Designing a nanobody against a PhoP family transcriptional regulator

The target is a bacterial PhoP family transcriptional regulator, or possibly one domain of it: MSLSPTEFTLLRYFVINAGTVLSKPKILDHVWRYDFGGDVNVVESYVSYLRRKIDTGEKRLLHTLRGVGYVLREPR

The starting nanobody, numbered sequentially rather than by an antibody scheme: QVQLQESGGGLVQAGGSLRLSCAASGITSDIYIMAWYRQTPGKQRERIAIITSRGKISYVDSVKGRFTISRDDAKNTMYLQMNSLIPEDTAVYYCNLLDLERHQVDRFWGRGTQVTVSS

The predicted pose of the binder on its target:
């Protein structure tokens, strides 16, 4: 399965940091080194893209913690 | 090419233990997730545990405290120690690799090993 460069960088960051909650600003800084003044929802969009490509079924790995960020782990 | 081969399945009485192995060959990437899945007839495969290339481990609640995933890097082998087995653990157990290399994500499966837990 082919990922865009951005999707791949995002997934790699989650896998390296599995079990650690990553804030949206941390993800933005790591994956998007420059702020191009675009859509403020870019992190949310790319997490959605990853979920559709690699994280299907009822027991998902990528989890949203509202107001905090995202984490890769088994569901509780 | 990545190849995965499970072993260690069999018949065991409830309360017993088994240790599954997944021998891996052909892994060239430094970032991956290995996982154990299980499948009962008529249901979709269920992922129950993961271990990453960085050693991060996570379990679903139904096996937490009873199953232990581990990896021996020298042998390129992943293990699943299954303790306190119950009949509901009866399934075909599959080894899975999600491999990240050069903007590609590839998923590899083993053939599966049957675990049967009798009451």
């Amino acid at each position: 399965m082919s990922l865009s460069p951005t999707e791949f960088t995002l997934l790699r960051y989650f896998v390296i940091n599995a079990g650690t909650v990553l804030s949206k600003p941390k993800i933005l800084d790591h994956v998007w080194r420059y702020d191009f003044g675009g859509d403020v929802n870019v992190v949310e969009s790319y997490v959605s893209y990853l979920r559709r490509k690699i994280d299907t079924g009822e027991k998902r790995l990528l989890h949203t913690l509202r107001g905090v960020g995202y984490v890769l782990r088994e569901p509780r | 090419q990545v190849q995965l081969q499970e072993s260690g399945g069999g018949l065991v009485q409830a309360g017993g233990s088994l240790r599954l192995s997944c021998a891996a060959s052909g892994i060239t990437s430094d970032i991956y997730i290995m996982a154990w899945y299980r499948q009962t007839p008529g249901k979709q495969r269920e992922r129950i545990a993961i271990i990453t290339s960085r050693g991060k481990i996570s379990y679903v609640d139904s096996v937490k405290g009873r199953f232990t995933i581990s990896r021996d890097d020298a042998k390129n082998t992943m293990y699943l120690q299954m303790n306190s087995l119950i009949p509901e653990d009866t399934a075909v157990y599959y080894c899975n690799l999600l491999d990240l290399e050069r903007h590609q994500v590839d998923r590899f499966w083993g053939r599966g090993t049957q675990v049967t837990v009798s009451s």

Every structure and outcome here is computed rather than measured.

1. How does predicted binding shift, if at all, with serine in place of Thr52 and glycine in place of Ser58, both in the binder's CDR2? Result: It shifts sharply downward. Thr52 rests against the target's Val15, while Ser58 touches Arg73 and hydrogen-bonds to the backbone of Glu74. The replacements remove a methyl group and a hydroxyl-bearing side chain, and the candidate finds no reliable placement. Either could be responsible.

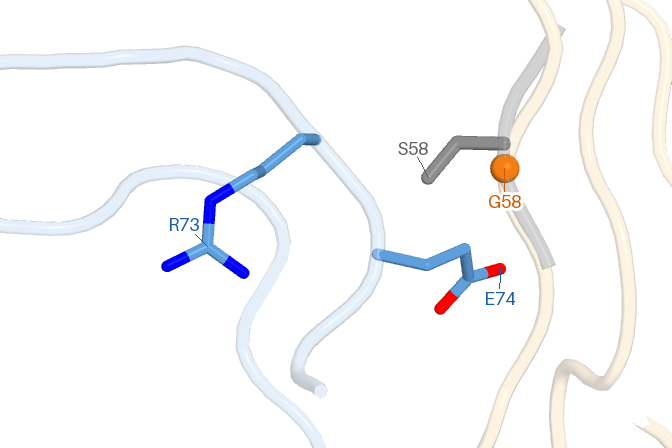
Glycine in place of Ser58 near Arg73 and Glu74, with the old side chain gray, the new residue orange and target residues blue. Dashes in these pictures mark polar contacts in a single prediction; the text counts only contacts that most of the models share.

2. What is the effect on recognition of arginine in place of Lys56 in CDR2 and glutamate in place of Gln104 in CDR3? Result: Predicted recognition suffers. Lys56 touches only the target's Ala18, whereas arginine also reaches Asn17 and hydrogen-bonds to Thr20 and the Ala18 backbone. Glu104, however, loses glutamine's hydrogen bond to the target's Ser2. That loss may outweigh the gains, but the two replacements cannot be separated.

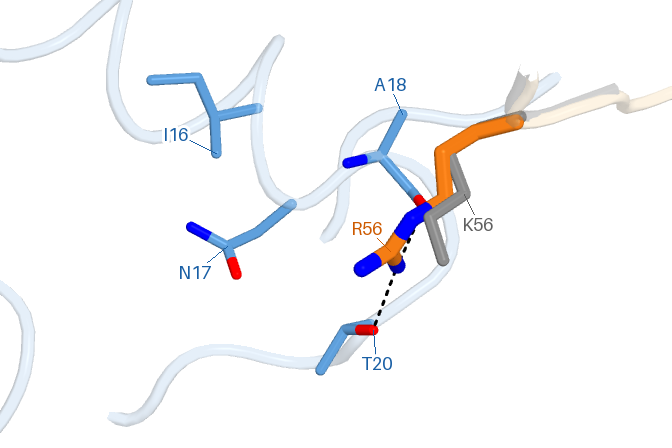
Arginine in place of Lys56, with the target's Ile16, Asn17, Ala18 and Thr20.

3. Is glutamate in place of the binder's Ser58 a gain-of-affinity replacement? Result: No, it greatly reduces predicted affinity. The model cannot position this candidate with confidence. Serine's hydrogen bond to the target's Glu74 backbone probably suits a small side chain, and glutamate also brings a negative charge toward an acidic residue.

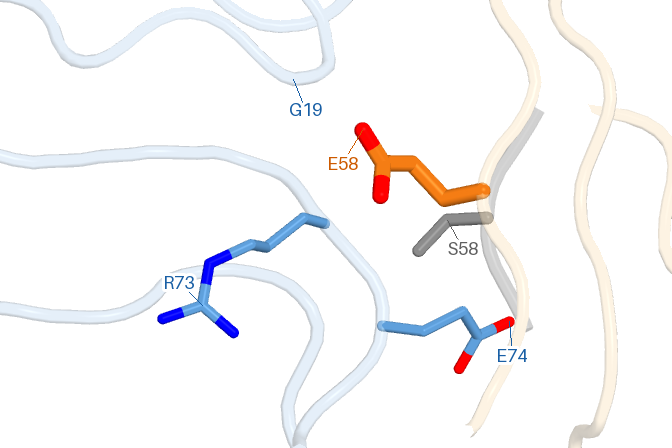
Glutamate in place of Ser58, with the target's Gly19, Arg73 and Glu74.

4. Is a candidate with phenylalanine in place of Arg54, in CDR2, expected to keep, gain or lose binding? Result: It is likely to lose a great deal. Arg54 lies against Ile16 on a target helix. An aromatic ring might seem a good partner for isoleucine, yet no dependable complex emerges. Arginine's flexibility or charge may matter, though that single contact does not explain the loss.

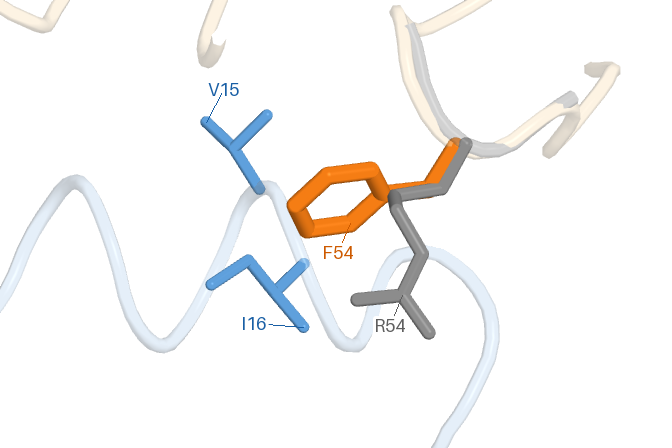
Phenylalanine in place of Arg54, laid onto the earlier design's pose beside the target's Val15 and Ile16.

5. Can you tell whether tyrosine in place of Ile50, in CDR2, compromises binding? Result: Yes, predicted binding is severely compromised. Ile50 fits against the target's Leu61 and Glu74, and with tyrosine the binder's position becomes uncertain. The ring is plausibly too bulky for that space.

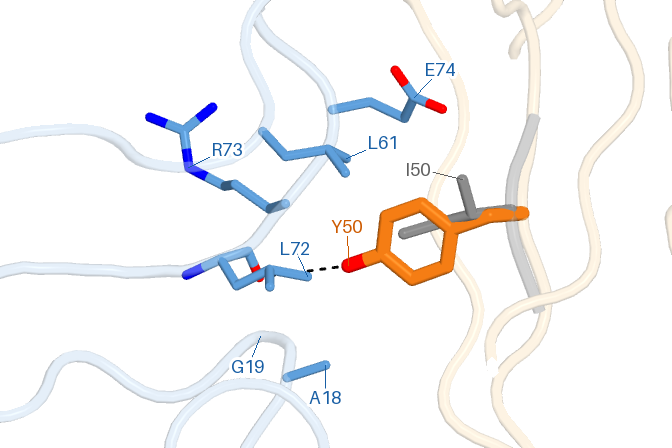
Tyrosine in place of Ile50, with target residues including Leu61, Leu72 and Glu74.

6. Which way does binding move, if at all, with asparagine in place of Ser58 and phenylalanine in place of Asp106, in CDR3? Result: It moves downward in the prediction. Asparagine is bulkier than the serine that bonds to the target's Glu74, and phenylalanine swaps a charge grazing the target's Met1 for a hydrophobic ring. No trustworthy arrangement appears. The cause is unresolved, although every candidate altering Ser58 so far has fared worse.

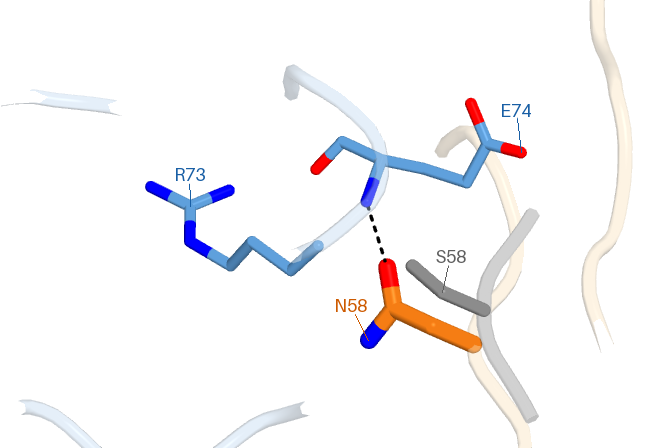
Asparagine in place of Ser58, with the target's Arg73 and Glu74.

7. How does leucine in place of the binder's Lys56 affect recognition? Result: Modelled recognition suffers badly. Leucine could in principle keep lysine's nonpolar contact with the target's Ala18, but the candidate has no convincing placement. Hydrophobicity alone seems insufficient beside this loop.

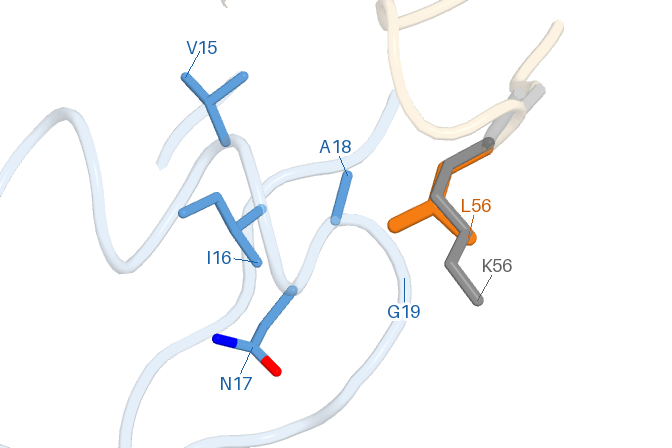
Leucine in place of Lys56, laid onto the earlier design's pose beside target residues Val15 through Gly19.

8. Does tyrosine in place of the binder's Lys56 bring a gain in affinity? Result: Yes, predicted affinity improves. Tyrosine keeps the contact with the target's Ala18 and adds Gly19 and Arg73, its broad ring apparently spanning two loops. The binder's Val105 also reaches the target's Leu11, while a few contacts drop away, including the backbone hydrogen bond from the binder's His103 to Leu3. This candidate becomes the working design.

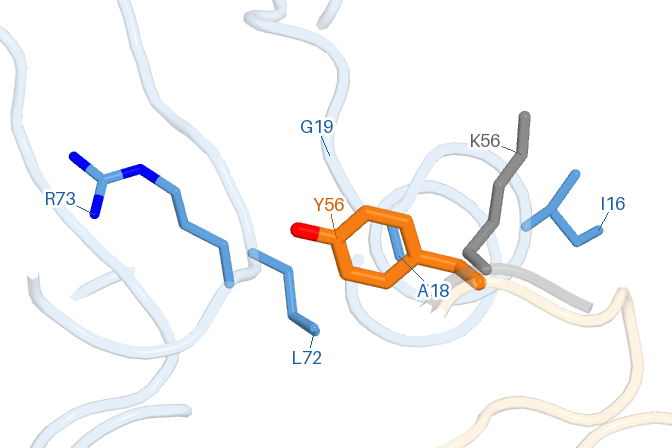
Tyrosine in place of Lys56, with target residues including Ala18, Gly19 and Arg73.

9. With threonine in place of Ile31, in CDR1, should we expect binding to be kept, gained or lost? Result: A gain is likely. Isoleucine lies against the target's helical Val15 and Ile16. Threonine gives up Ile16, keeps Val15 and hydrogen-bonds to Arg12. Its methyl and hydroxyl seem well matched to a surface where nonpolar and charged residues meet. Thr31 joins Tyr56 in the working design.

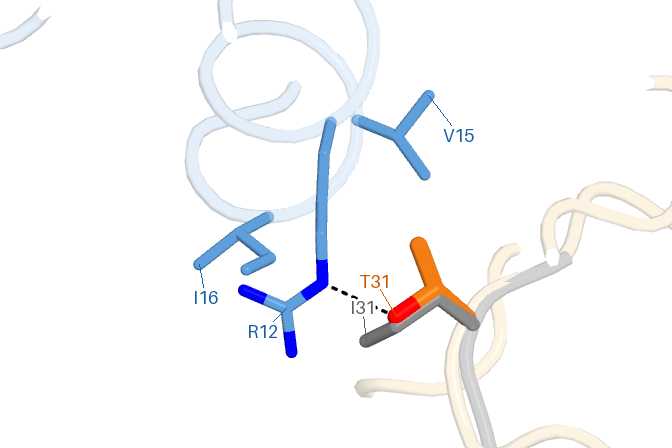
Threonine in place of Ile31, with the target's Arg12, Val15 and Ile16.

10. Is binding compromised by serine in place of the binder's Thr31 together with threonine in place of Ile50? Result: Yes, the predicted loss is large. Serine lacks the methyl that probably meets the target's Val15, and threonine offers Leu61 less nonpolar surface than isoleucine does. The complex is too uncertain to read new contacts, and this pair alone cannot assign the blame.

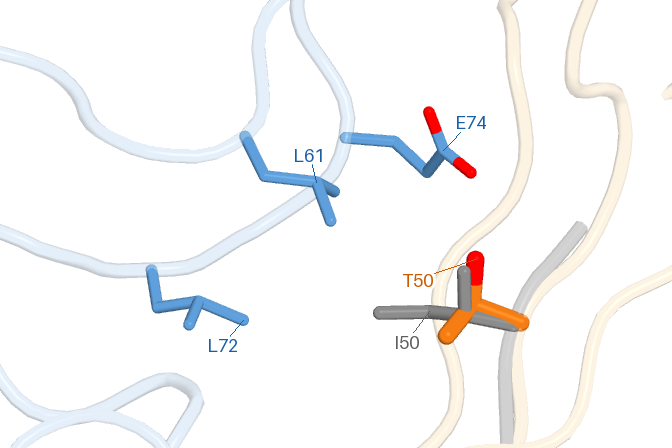
Threonine in place of Ile50, laid onto the earlier design's pose beside the target's Leu61, Leu72 and Glu74.

11. How does binding shift, if at all, with phenylalanine in place of the binder's Tyr56? Result: The prediction shifts steeply downward. Only a hydroxyl is removed from the ring that meets the target's Ala18, Gly19 and Arg73, yet the candidate no longer docks convincingly. With leucine also faring poorly here, a polar tip appears important, although tyrosine shows no hydrogen bond to the target that would explain it.

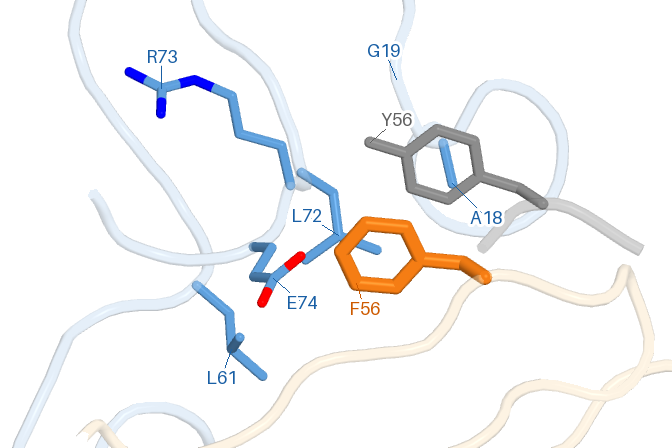
Phenylalanine in place of Tyr56, with target residues including Ala18, Gly19 and Arg73.

12. What does leucine in place of Ile33, in CDR1, do to recognition? Result: Recognition is expected to suffer. Isoleucine bridges the target's helical Val15 and strand residue Leu72. Leucine loses Val15 and only brushes Leu61 and Leu72. The two side chains are isomers, so the position of the branch probably decides the fit.

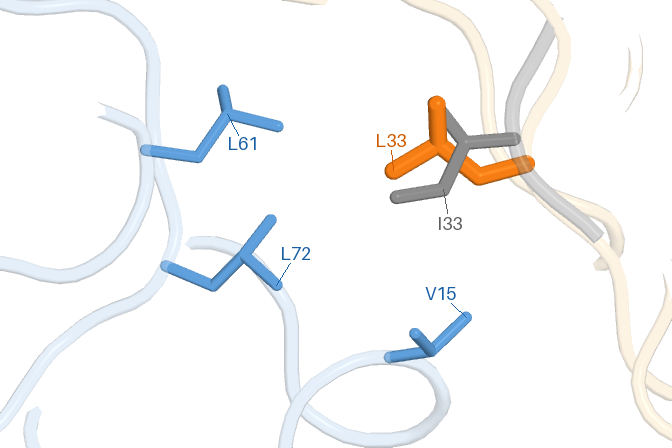
Leucine in place of Ile33, with the target's Val15, Leu61 and Leu72.

13. Is threonine in place of the binder's Ile50, on its own, a gain-of-affinity replacement? Result: No, computed affinity falls a long way. Threonine gains a hydrogen bond to the target's Glu74 but loses Leu61, suggesting that the nonpolar contact is worth more. This replacement could account for the loss in candidate 10, leaving Ser31 unjudged.

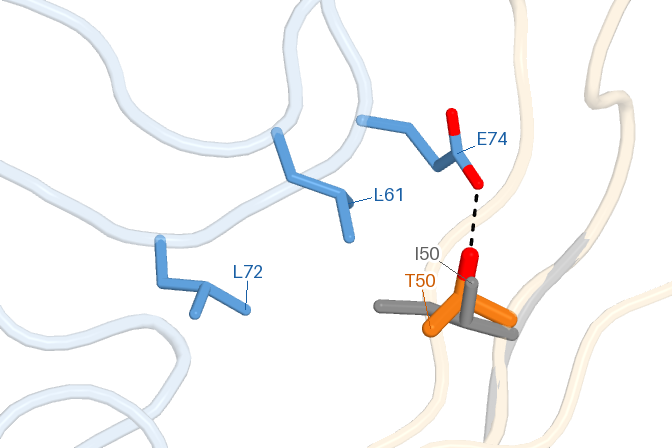
Threonine in place of Ile50, with the target's Leu61, Leu72 and Glu74.

14. Will binding be kept, gained or lost with aspartate in place of Arg54 and proline in place of Arg102, in CDR3? Result: A heavy loss is predicted. Aspartate puts a short acidic side chain where arginine meets the target's Ile16. Proline constrains the binder's loop where Arg102 only skims the target's Phe8. The model settles on no clear complex, and either replacement, or the combined loss of positive charge, could be the cause.

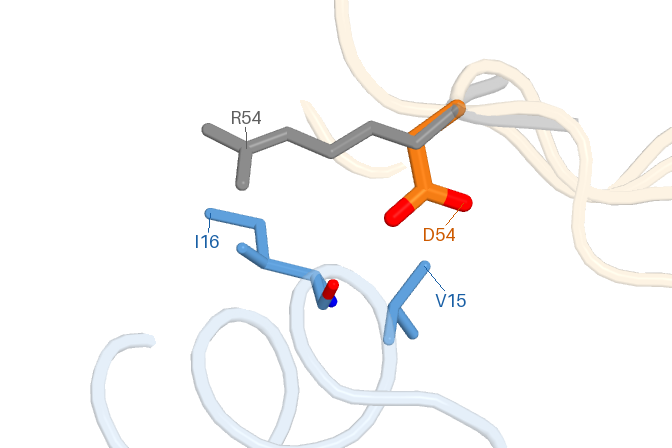
Aspartate in place of Arg54, laid onto the earlier design's pose beside the target's Val15 and Ile16.

15. Can you tell whether threonine in place of Ile57, in CDR2, and phenylalanine in place of His103, in CDR3, compromise binding? Result: They don't; they strengthen predicted binding. Neither residue at 57 makes steady contact with the target. His103 in the working design again has its backbone hydrogen bond to the target's Leu3, and touches Pro5 and Phe8. Phenylalanine keeps all three and may suit these nonpolar neighbours better. Meanwhile the binder's Val105 reaches the target's Ile54, and Arg107 loses its hydrogen bond there. Neither replacement is tested alone, and both enter the working design.

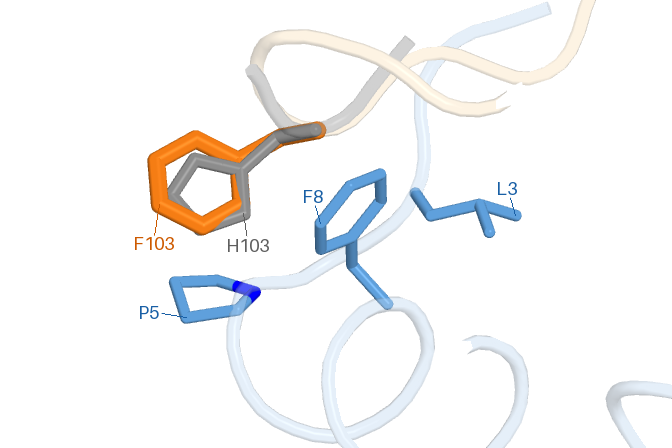
Phenylalanine in place of His103, with the target's Leu3, Pro5 and Phe8.

16. Does binding shift with asparagine in place of the binder's Asp106? Result: Predicted binding stays about the same. Asp106 now hydrogen-bonds to the backbone of the target's Met1, and asparagine does likewise, so the charge seems dispensable. The working design keeps aspartate.

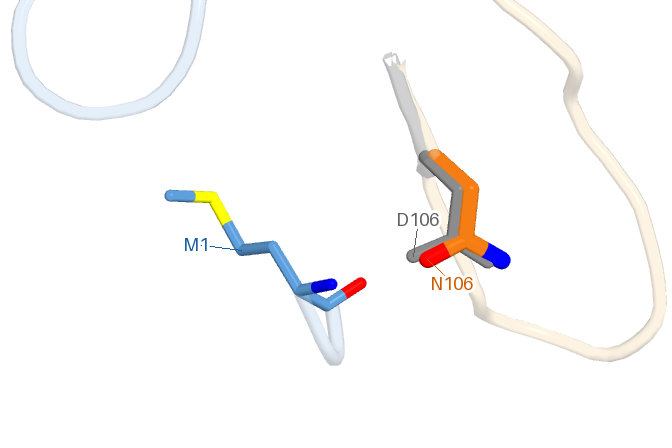
Asparagine in place of Asp106, with the target's Met1.

The best design is candidate 15, which carries Thr31, Tyr56, Thr57 and Phe103. It has a confidently modelled interface and is predicted to bind far better than the start.

Its sequence: QVQLQESGGGLVQAGGSLRLSCAASGITSDTYIMAWYRQTPGKQRERIAIITSRGYTSYVDSVKGRFTISRDDAKNTMYLQMNSLIPEDTAVYYCNLLDLERFQVDRFWGRGTQVTVSS

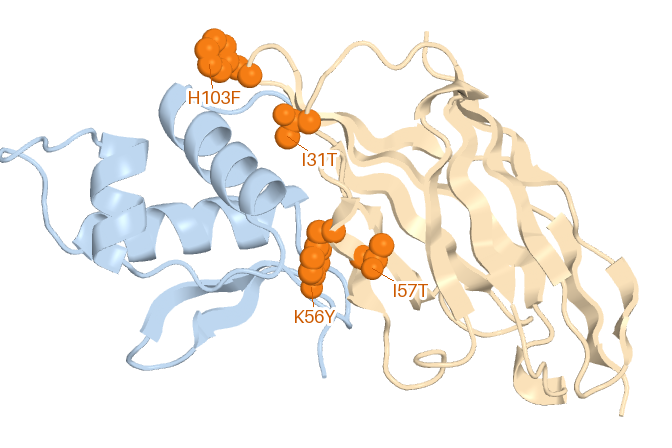
The whole final complex, with the target pale blue, the binder pale orange and side chains that differ from the start as orange spheres.

Against the target's helical face, the predictions favor closely fitted nonpolar side chains with well-placed polar groups. The binder's Thr31 meets both Arg12 and Val15, beside a salt bridge from Asp30 to Arg12. Ile33 bridges Val15 and Leu72, and Arg54 covers Ile16. In CDR3, Leu100 and Phe103 surround the target's Phe8, while the backbones of Phe103 and Val105 bond to Leu3 and Met1.

Against the target's loops, they favor isoleucine at binder position 50 for Leu61, small polar serine at 58 for the Glu74 backbone, and a polar-tipped ring at 56 for Ala18, Gly19 and Arg73. The framework's Glu46 and Arg47 form salt bridges with the target's Lys59 and Glu74, though neither is varied here. Position 106 accepts aspartate or asparagine.

The predictions argue against tyrosine or threonine at binder position 50, purely hydrophobic side chains at 56, leucine at 33, phenylalanine at 54 and glutamate at 58. Above all, they discourage trading a well-fitted nonpolar contact, such as Ile50 against the target's Leu61, for a hydrogen bond alone.